# Fitting a minibinder to a TlpA family reductase

The surface this binder covers is a patch of loops, mixing aromatic, polar and charged side chains, on a TlpA family protein disulfide reductase from Acidobacteriota. The binder is a helical miniprotein of 82 residues.

Target sequence: MKLLASALLASSLLLTACERNVKPGQIGGVAPDFTVTDSDHSAKLSNFRGKVVVLNFWASWCGPCVAEMPSLQALQEQMPNIQVLAVSTDGDGDAYKRFLDKHRILFLTVRDAQQKSNALYGSYRFPETYIIDRKGVIRRKMIGPQEWTNPEMIDYLSKL

Starting binder sequence: DEELIEFLKQVIDVLEEFPDDPSKIRDIIRNFKRYFKLHHPDIRSKKVLKALKRIIRLLDNGDYDEAVEEMRELIRRLEASQ

Co-folded model of the target and the binder:
């Protein structure tokens, strides 16, 4: 009779060990929160709870980032109930603004001159994009440029 | 290794595309140093660590052509070990 109680306690302890092995910034984890502020915008990631967030890290020196911008802008236009949040690592604020004007960037982008937010995510090769669901959980990490208006991508984002 | 190779290629591309743009060069050098600071504890190869430290010294000295050559050599070694 006493041996059965001891076995049940041991089984319960083993079940708890595997639940939370997800590191911050990993798929299935809560997206690390941050605030970025530049002269034009201030954005806190956790303020977008209730929306699917497309968190995009980029820089004006990044040719592949520039290449995907038309489709990223079209995505935001086609899906106004999701939030594109682009975070630039450009150190020169005036050059950054001239770049946005030249390329007619209209989606929400905020310059993080201190590069704290991409460092928090370990993102130094651009573009890198995190798909964050309405509860703030990372569902996908995309490395490199994407065709954001691909029907499979639109369908995926609509179902989060 | 694949992530490091792609990162080094991106640094090379910026240095070669924007040789006369001081703000972009400063940005990519800062990005390199922060990448190194983040990943340094996880790099087990002493040869790779030495190469990365040499590249940083070349970048700090403004020796960009030599830094690019060291980055290309490091990429070749990493690709050969795959």

All structures and binding effects here are computed predictions, not laboratory measurements. Each trial makes replacements in the running best, which at first is the starting binder. Replaced residues always belong to the binder.

## Trial 1: Glu6 to Asp and Tyr35 to Phe

When Glu6 to Asp and Tyr35 to Phe are introduced, predicted binding improves. In helix 1, Glu6 only grazes target Arg125, whereas the shorter Asp rests against it, keeping a complementary negative charge. In helix 2, Phe35 lies against target Tyr124 as Tyr did, but without the hydroxyl. Neither replacement can be credited alone, and both are carried forward.

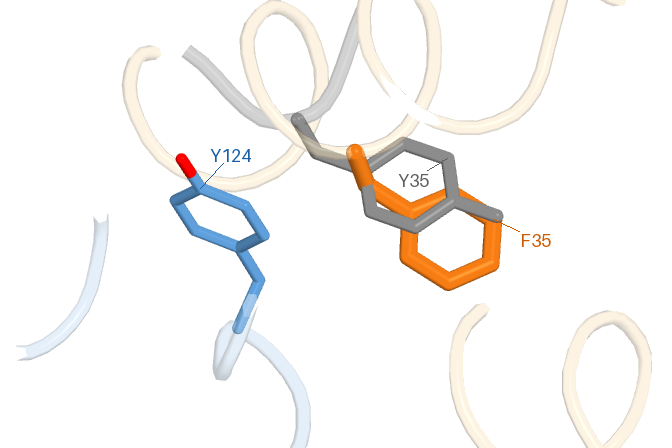
Tyr35 to Phe beside target Tyr124, with the old side chain in gray, the new in orange and the target in blue. Here and below, any dashes link polar atoms that lie close in one sampled model; the discussion ignores those that don't recur across predictions.

## Trial 2: Asp6 to Ser

For Asp6 to Ser, predicted binding is steady. Ser exchanges packing against target Arg125 for a hydrogen bond to it, suggesting that a small polar group serves about as well here as a negative charge. The running best keeps Asp6.

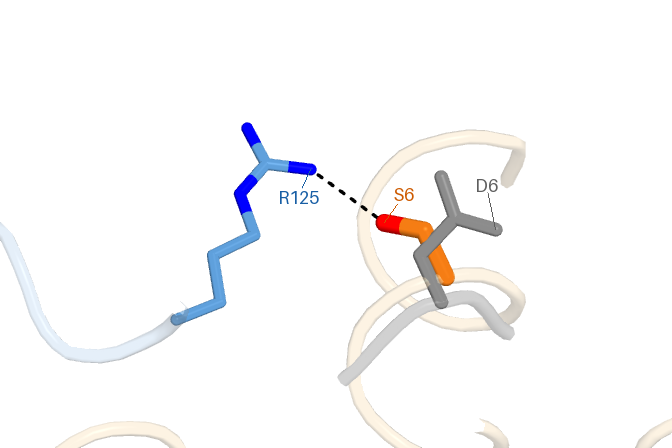
Asp6 to Ser beside target Arg125.

## Trial 3: Phe7 to Arg

Our model estimates that Phe7 to Arg greatly diminishes binding. Phe7, in helix 1, lies against target Tyr124 and Arg125. Arg keeps both contacts and adds a hydrogen bond to the Tyr124 backbone. That bond probably cannot repay the cost of losing a hydrophobic ring and bringing a positive charge beside Arg125. Phe7 stays.

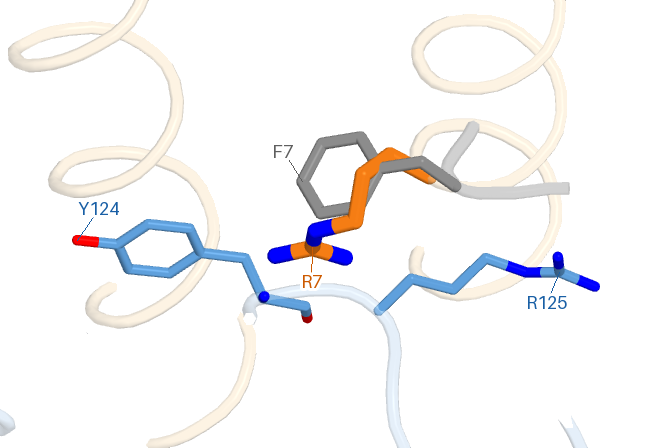
Phe7 to Arg with target Tyr124 and Arg125.

## Trial 4: Arg30 to Ile

In the predictions, Arg30 to Ile appears to compromise binding. From helix 2, Arg30 hydrogen bonds to the backbone of target Gln114 and leans on target Gln115. The shorter, nonpolar Ile side chain cannot make that bond and scarcely reaches Gln115, which may explain the decline. Arg30 is retained.

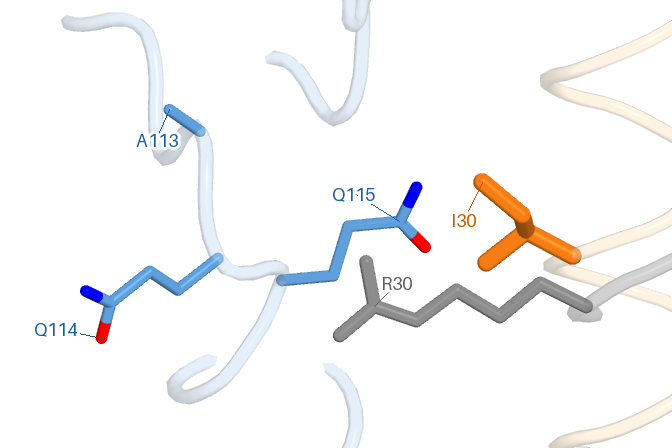
Arg30 to Ile near target Ala113, Gln114 and Gln115.

## Trial 5: Ile28 to Ala

Were the binder to take on Ile28 to Ala, the expected result would be a large loss of binding. Ile28, in helix 2, presses against target Trp61, which the lone methyl group of Ala hardly reaches. Binder Asn31 picks up contact with Trp61, but apparently cannot make up for the missing hydrophobic bulk. Ile28 stays.

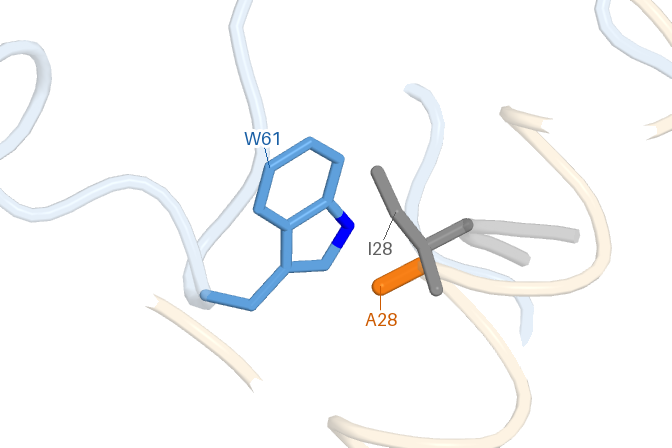
Ile28 to Ala beside target Trp61.

## Trial 6: Asn31 to His

When Asn31 to His is introduced into the running best, modelled binding improves. Asn31, in helix 2, touches target Tyr124 and hydrogen bonds to its backbone. His preserves both interactions and also reaches target Trp61 and Phe126. Its flat, polar ring seems well suited to sit among these aromatic residues while still satisfying the backbone. His31 is carried forward.

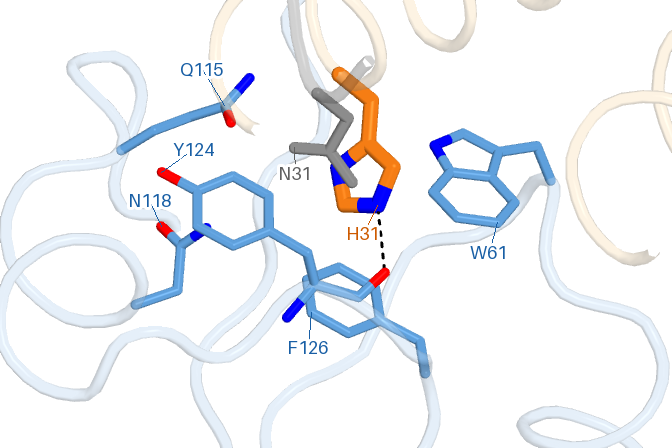
Asn31 to His among target Trp61, Tyr124 and Phe126.

## Trial 7: Gln10 to Tyr

For Gln10 to Tyr, predicted binding is much lower. Gln10, in helix 1, contacts target Trp61 and Phe126 and hydrogen bonds to the Phe126 backbone. Tyr still bonds to that backbone but lies against target Arg125 instead, and binder Phe18 also loses touch with Trp61. The bulky ring probably cannot fit beside Trp61 as Gln does. Gln10 is kept.

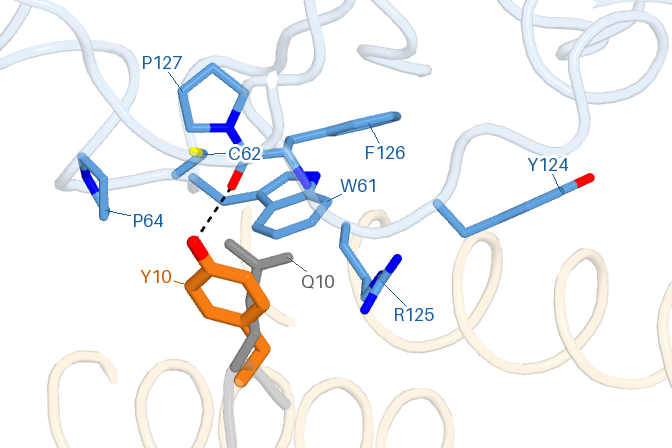
Gln10 to Tyr near target Trp61, Arg125 and Phe126.

## Trial 8: Gln10 to Asn

Our model estimates that Gln10 to Asn sharply diminishes binding. Asn offers the same amide on a chain one carbon shorter. It loses the contact with target Trp61 and the backbone hydrogen bond, and only brushes target Arg125 and Phe126. Reach therefore seems to matter here, and Gln10 remains.

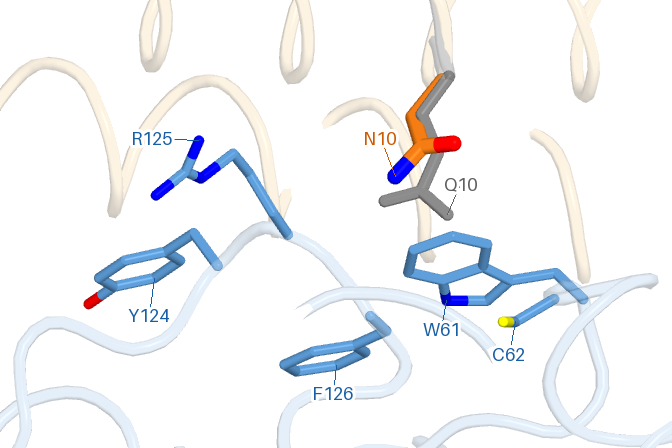
Gln10 to Asn near target Trp61, Arg125 and Phe126.

## Trial 9: Leu38 to Ala

By the computed result, Leu38 to Ala appears to boost binding. Leu38, in helix 2, touches target Gly122 and Tyr124, while Ala touches only Tyr124. Binder His39 now meets Tyr124, and binder Arg34 no longer does. The smaller side chain may let this end of the helix settle more comfortably against the loop. Ala38 joins the running best.

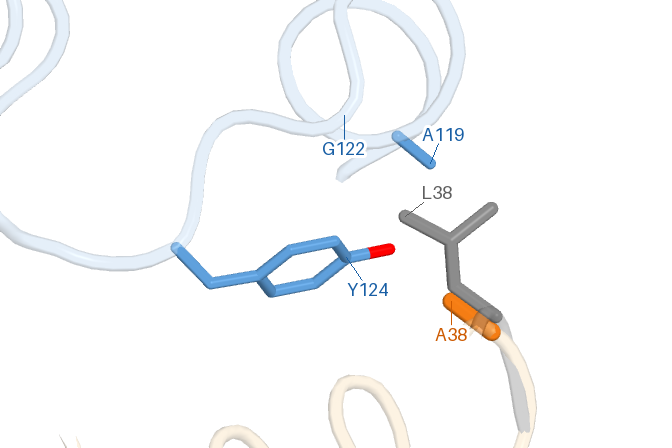
Leu38 to Ala near target Ala119, Gly122 and Tyr124.

## Trial 10: Phe7 to Glu

Were the binder to take on Phe7 to Glu, the predicted result would be a loss of binding. Glu maintains contact with target Tyr124 and adds a hydrogen bond to the backbone of target Arg125. Both charges have now fared worse here despite an added bond, which points to a preference for the hydrophobic ring. Phe7 stays.

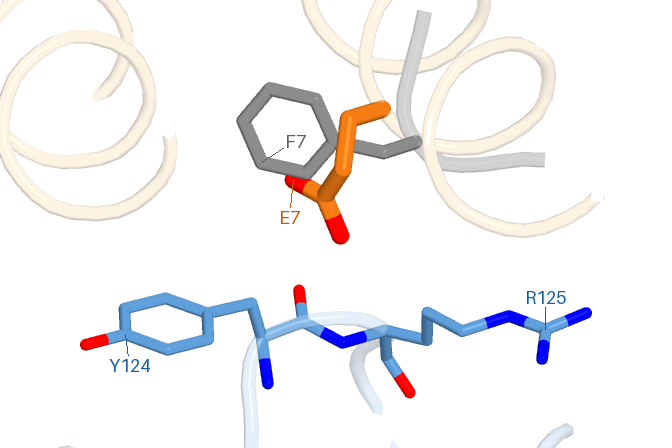
Phe7 to Glu with target Tyr124 and Arg125.

## Trial 11: Gln10 to Met

When Gln10 to Met is introduced into the running best, predicted binding holds steady. Met gives up the hydrogen bond to target Phe126, but stays against target Trp61 and also meets target Arg125. Since Tyr and Asn both lose Trp61, a long, flexible chain reaching that ring seems more important than the bond. The running best keeps Gln10.

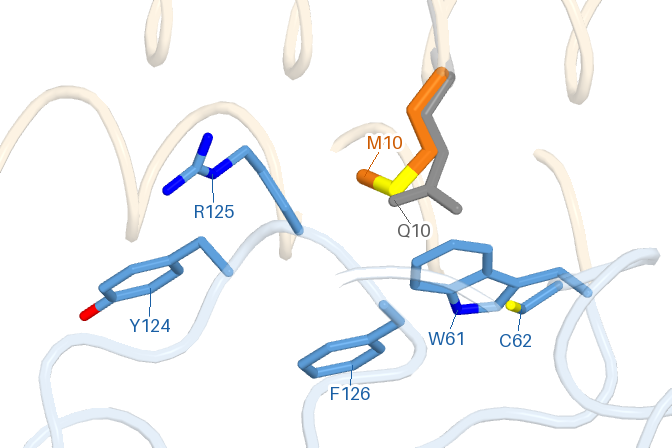
Gln10 to Met near target Trp61, Arg125 and Phe126.

## Trial 12: Arg30 to Ile and Arg34 to Tyr

For Arg30 to Ile with Arg34 to Tyr, both in helix 2, computed binding is steady. Ile30 again scarcely reaches target Gln115. Tyr34, like Arg34, touches Gln115 and hydrogen bonds to the backbone of target Gln114, and it adds packing against Gln114. Binder His31 also gains a hydrogen bond to Gln115.

These gains may offset the cost of Ile30. Alternatively, that cost may be smaller than in trial 4, because Arg30 no longer bonds to Gln114 in the running best. Neither replacement is kept.

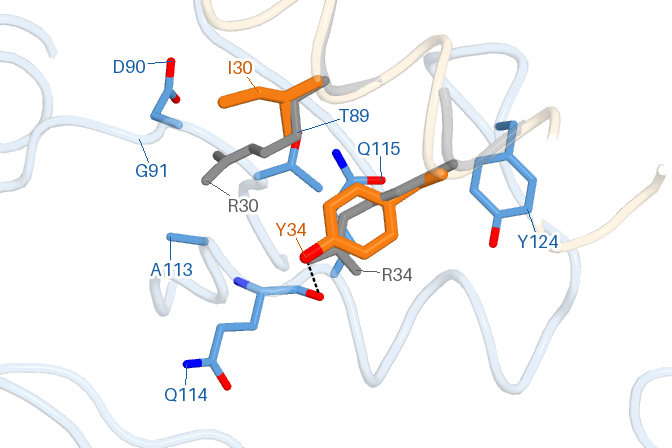
Arg30 to Ile and Arg34 to Tyr near target Gln114, Gln115 and Tyr124.

## Trial 13: Lys37 to Glu

Our model estimates that Lys37 to Glu leaves binding about the same. Neither side chain makes lasting contact with the target from this helix 2 position, which probably explains why reversing the charge is tolerated. Lys37 remains.

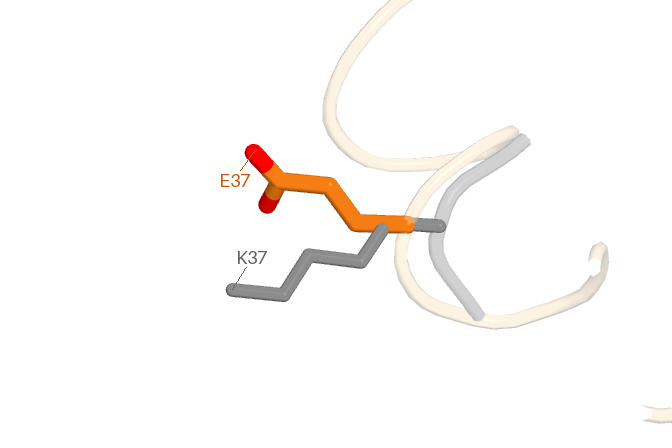
Lys37 to Glu, with no target residue close enough to be drawn.

## Trial 14: Phe18 to Asn and Lys53 to Arg

In the predictions, Phe18 to Asn with Lys53 to Arg appears to be neutral. Phe18 touches target Trp61 from a binder loop, and Asn lets that contact go. Position 53, in helix 3, has no persistent target contact before or after. The Phe18 contact thus looks dispensable, although it is not tested alone. Neither replacement is carried forward.

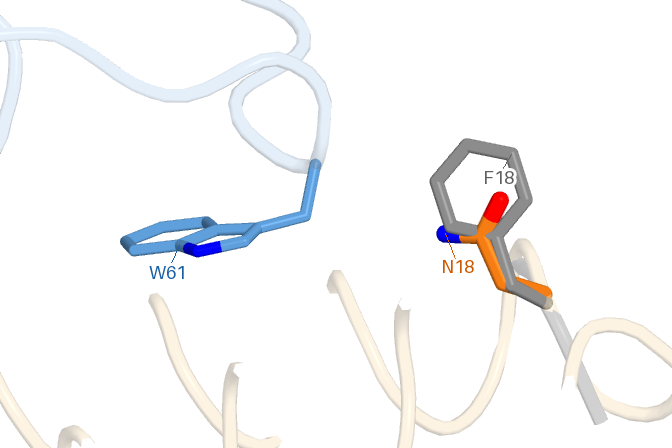
Phe18 to Asn near target Trp61.

## Trial 15: Val14 to Leu

Were the binder to take on Val14 to Leu, the expected result would be a large loss of binding. Both side chains meet target Trp61 from helix 1. With Leu, however, binder Gln10 and Phe18 lose contact with Trp61, and binder Asp6 no longer rests on target Arg125. The extra bulk may wedge the helix away from the target. Val14 stays.

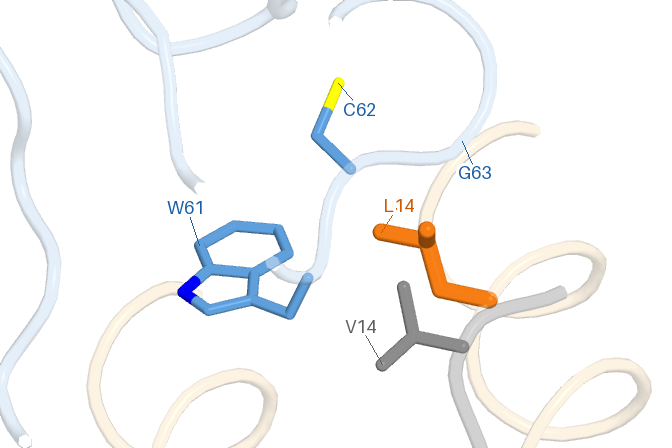
Val14 to Leu near target Trp61, Cys62 and Gly63.

## Trial 16: Val14 to Ile

When Val14 to Ile is introduced into the running best, predicted binding declines steeply. Ile keeps the branching of Val and its contact with target Trp61, while binder Phe18 loses touch with that ring. Given trial 14, this lost contact does not explain so large a drop. Both Leu and Ile add one carbon, so a tight space is a plausible cause. Val14 is retained.

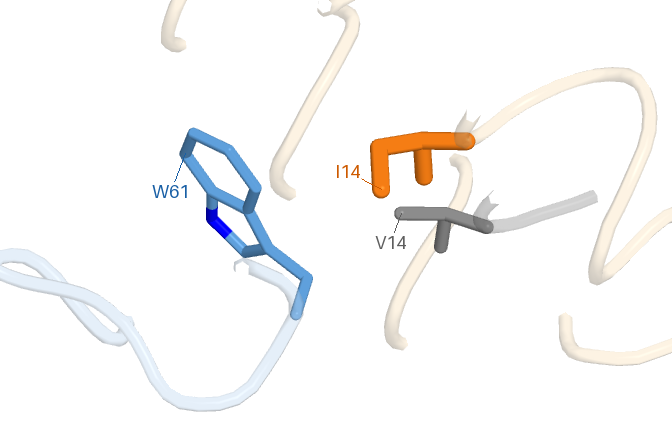
Val14 to Ile beside target Trp61.

## The overall best design

The overall best emerges from trial 9 and carries Glu6 to Asp, Asn31 to His, Tyr35 to Phe and Leu38 to Ala. Its predicted binding is far better than that of the starting binder. Its interface is modelled with confidence and includes a salt bridge from binder Asp6 to target Arg125.

Final binder sequence: DEELIDFLKQVIDVLEEFPDDPSKIRDIIRHFKRFFKAHHPDIRSKKVLKALKRIIRLLDNGDYDEAVEEMRELIRRLEASQ

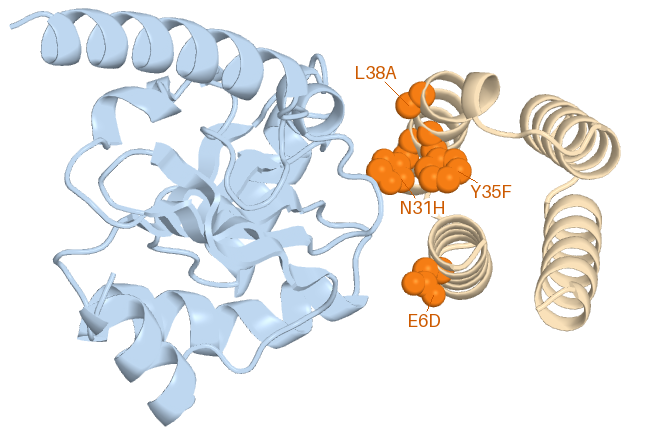
The whole final complex, with the target in pale blue, the binder in pale orange and the side chains that differ from the start as orange spheres.

## What this target wants from a binder

The predictions favor a close fit around target Trp61 and Tyr124. Against Trp61, they favor a compact Val at binder position 14, the hydrophobic bulk of Ile at 28, and a long, flexible Gln or Met at 10. His at 31 links the two rings and keeps a backbone hydrogen bond. Against Tyr124, they favor Phe at 7 and a small Ala at 38, while Phe at 35 is supported only together with Asp at 6.

The polar contacts allow more choice. Asp or Ser at 6 suits target Arg125. Near target Gln114 and Gln115, Arg at both 30 and 34 does about as well as the Ile and Tyr pair. Binder positions 18, 37 and 53 tolerate the replacements tried.

The predictions argue against placing a charge at 7, using a short or bulky aromatic side chain at 10, enlarging 14, trimming 28 to Ala, or introducing Ile alone at 30.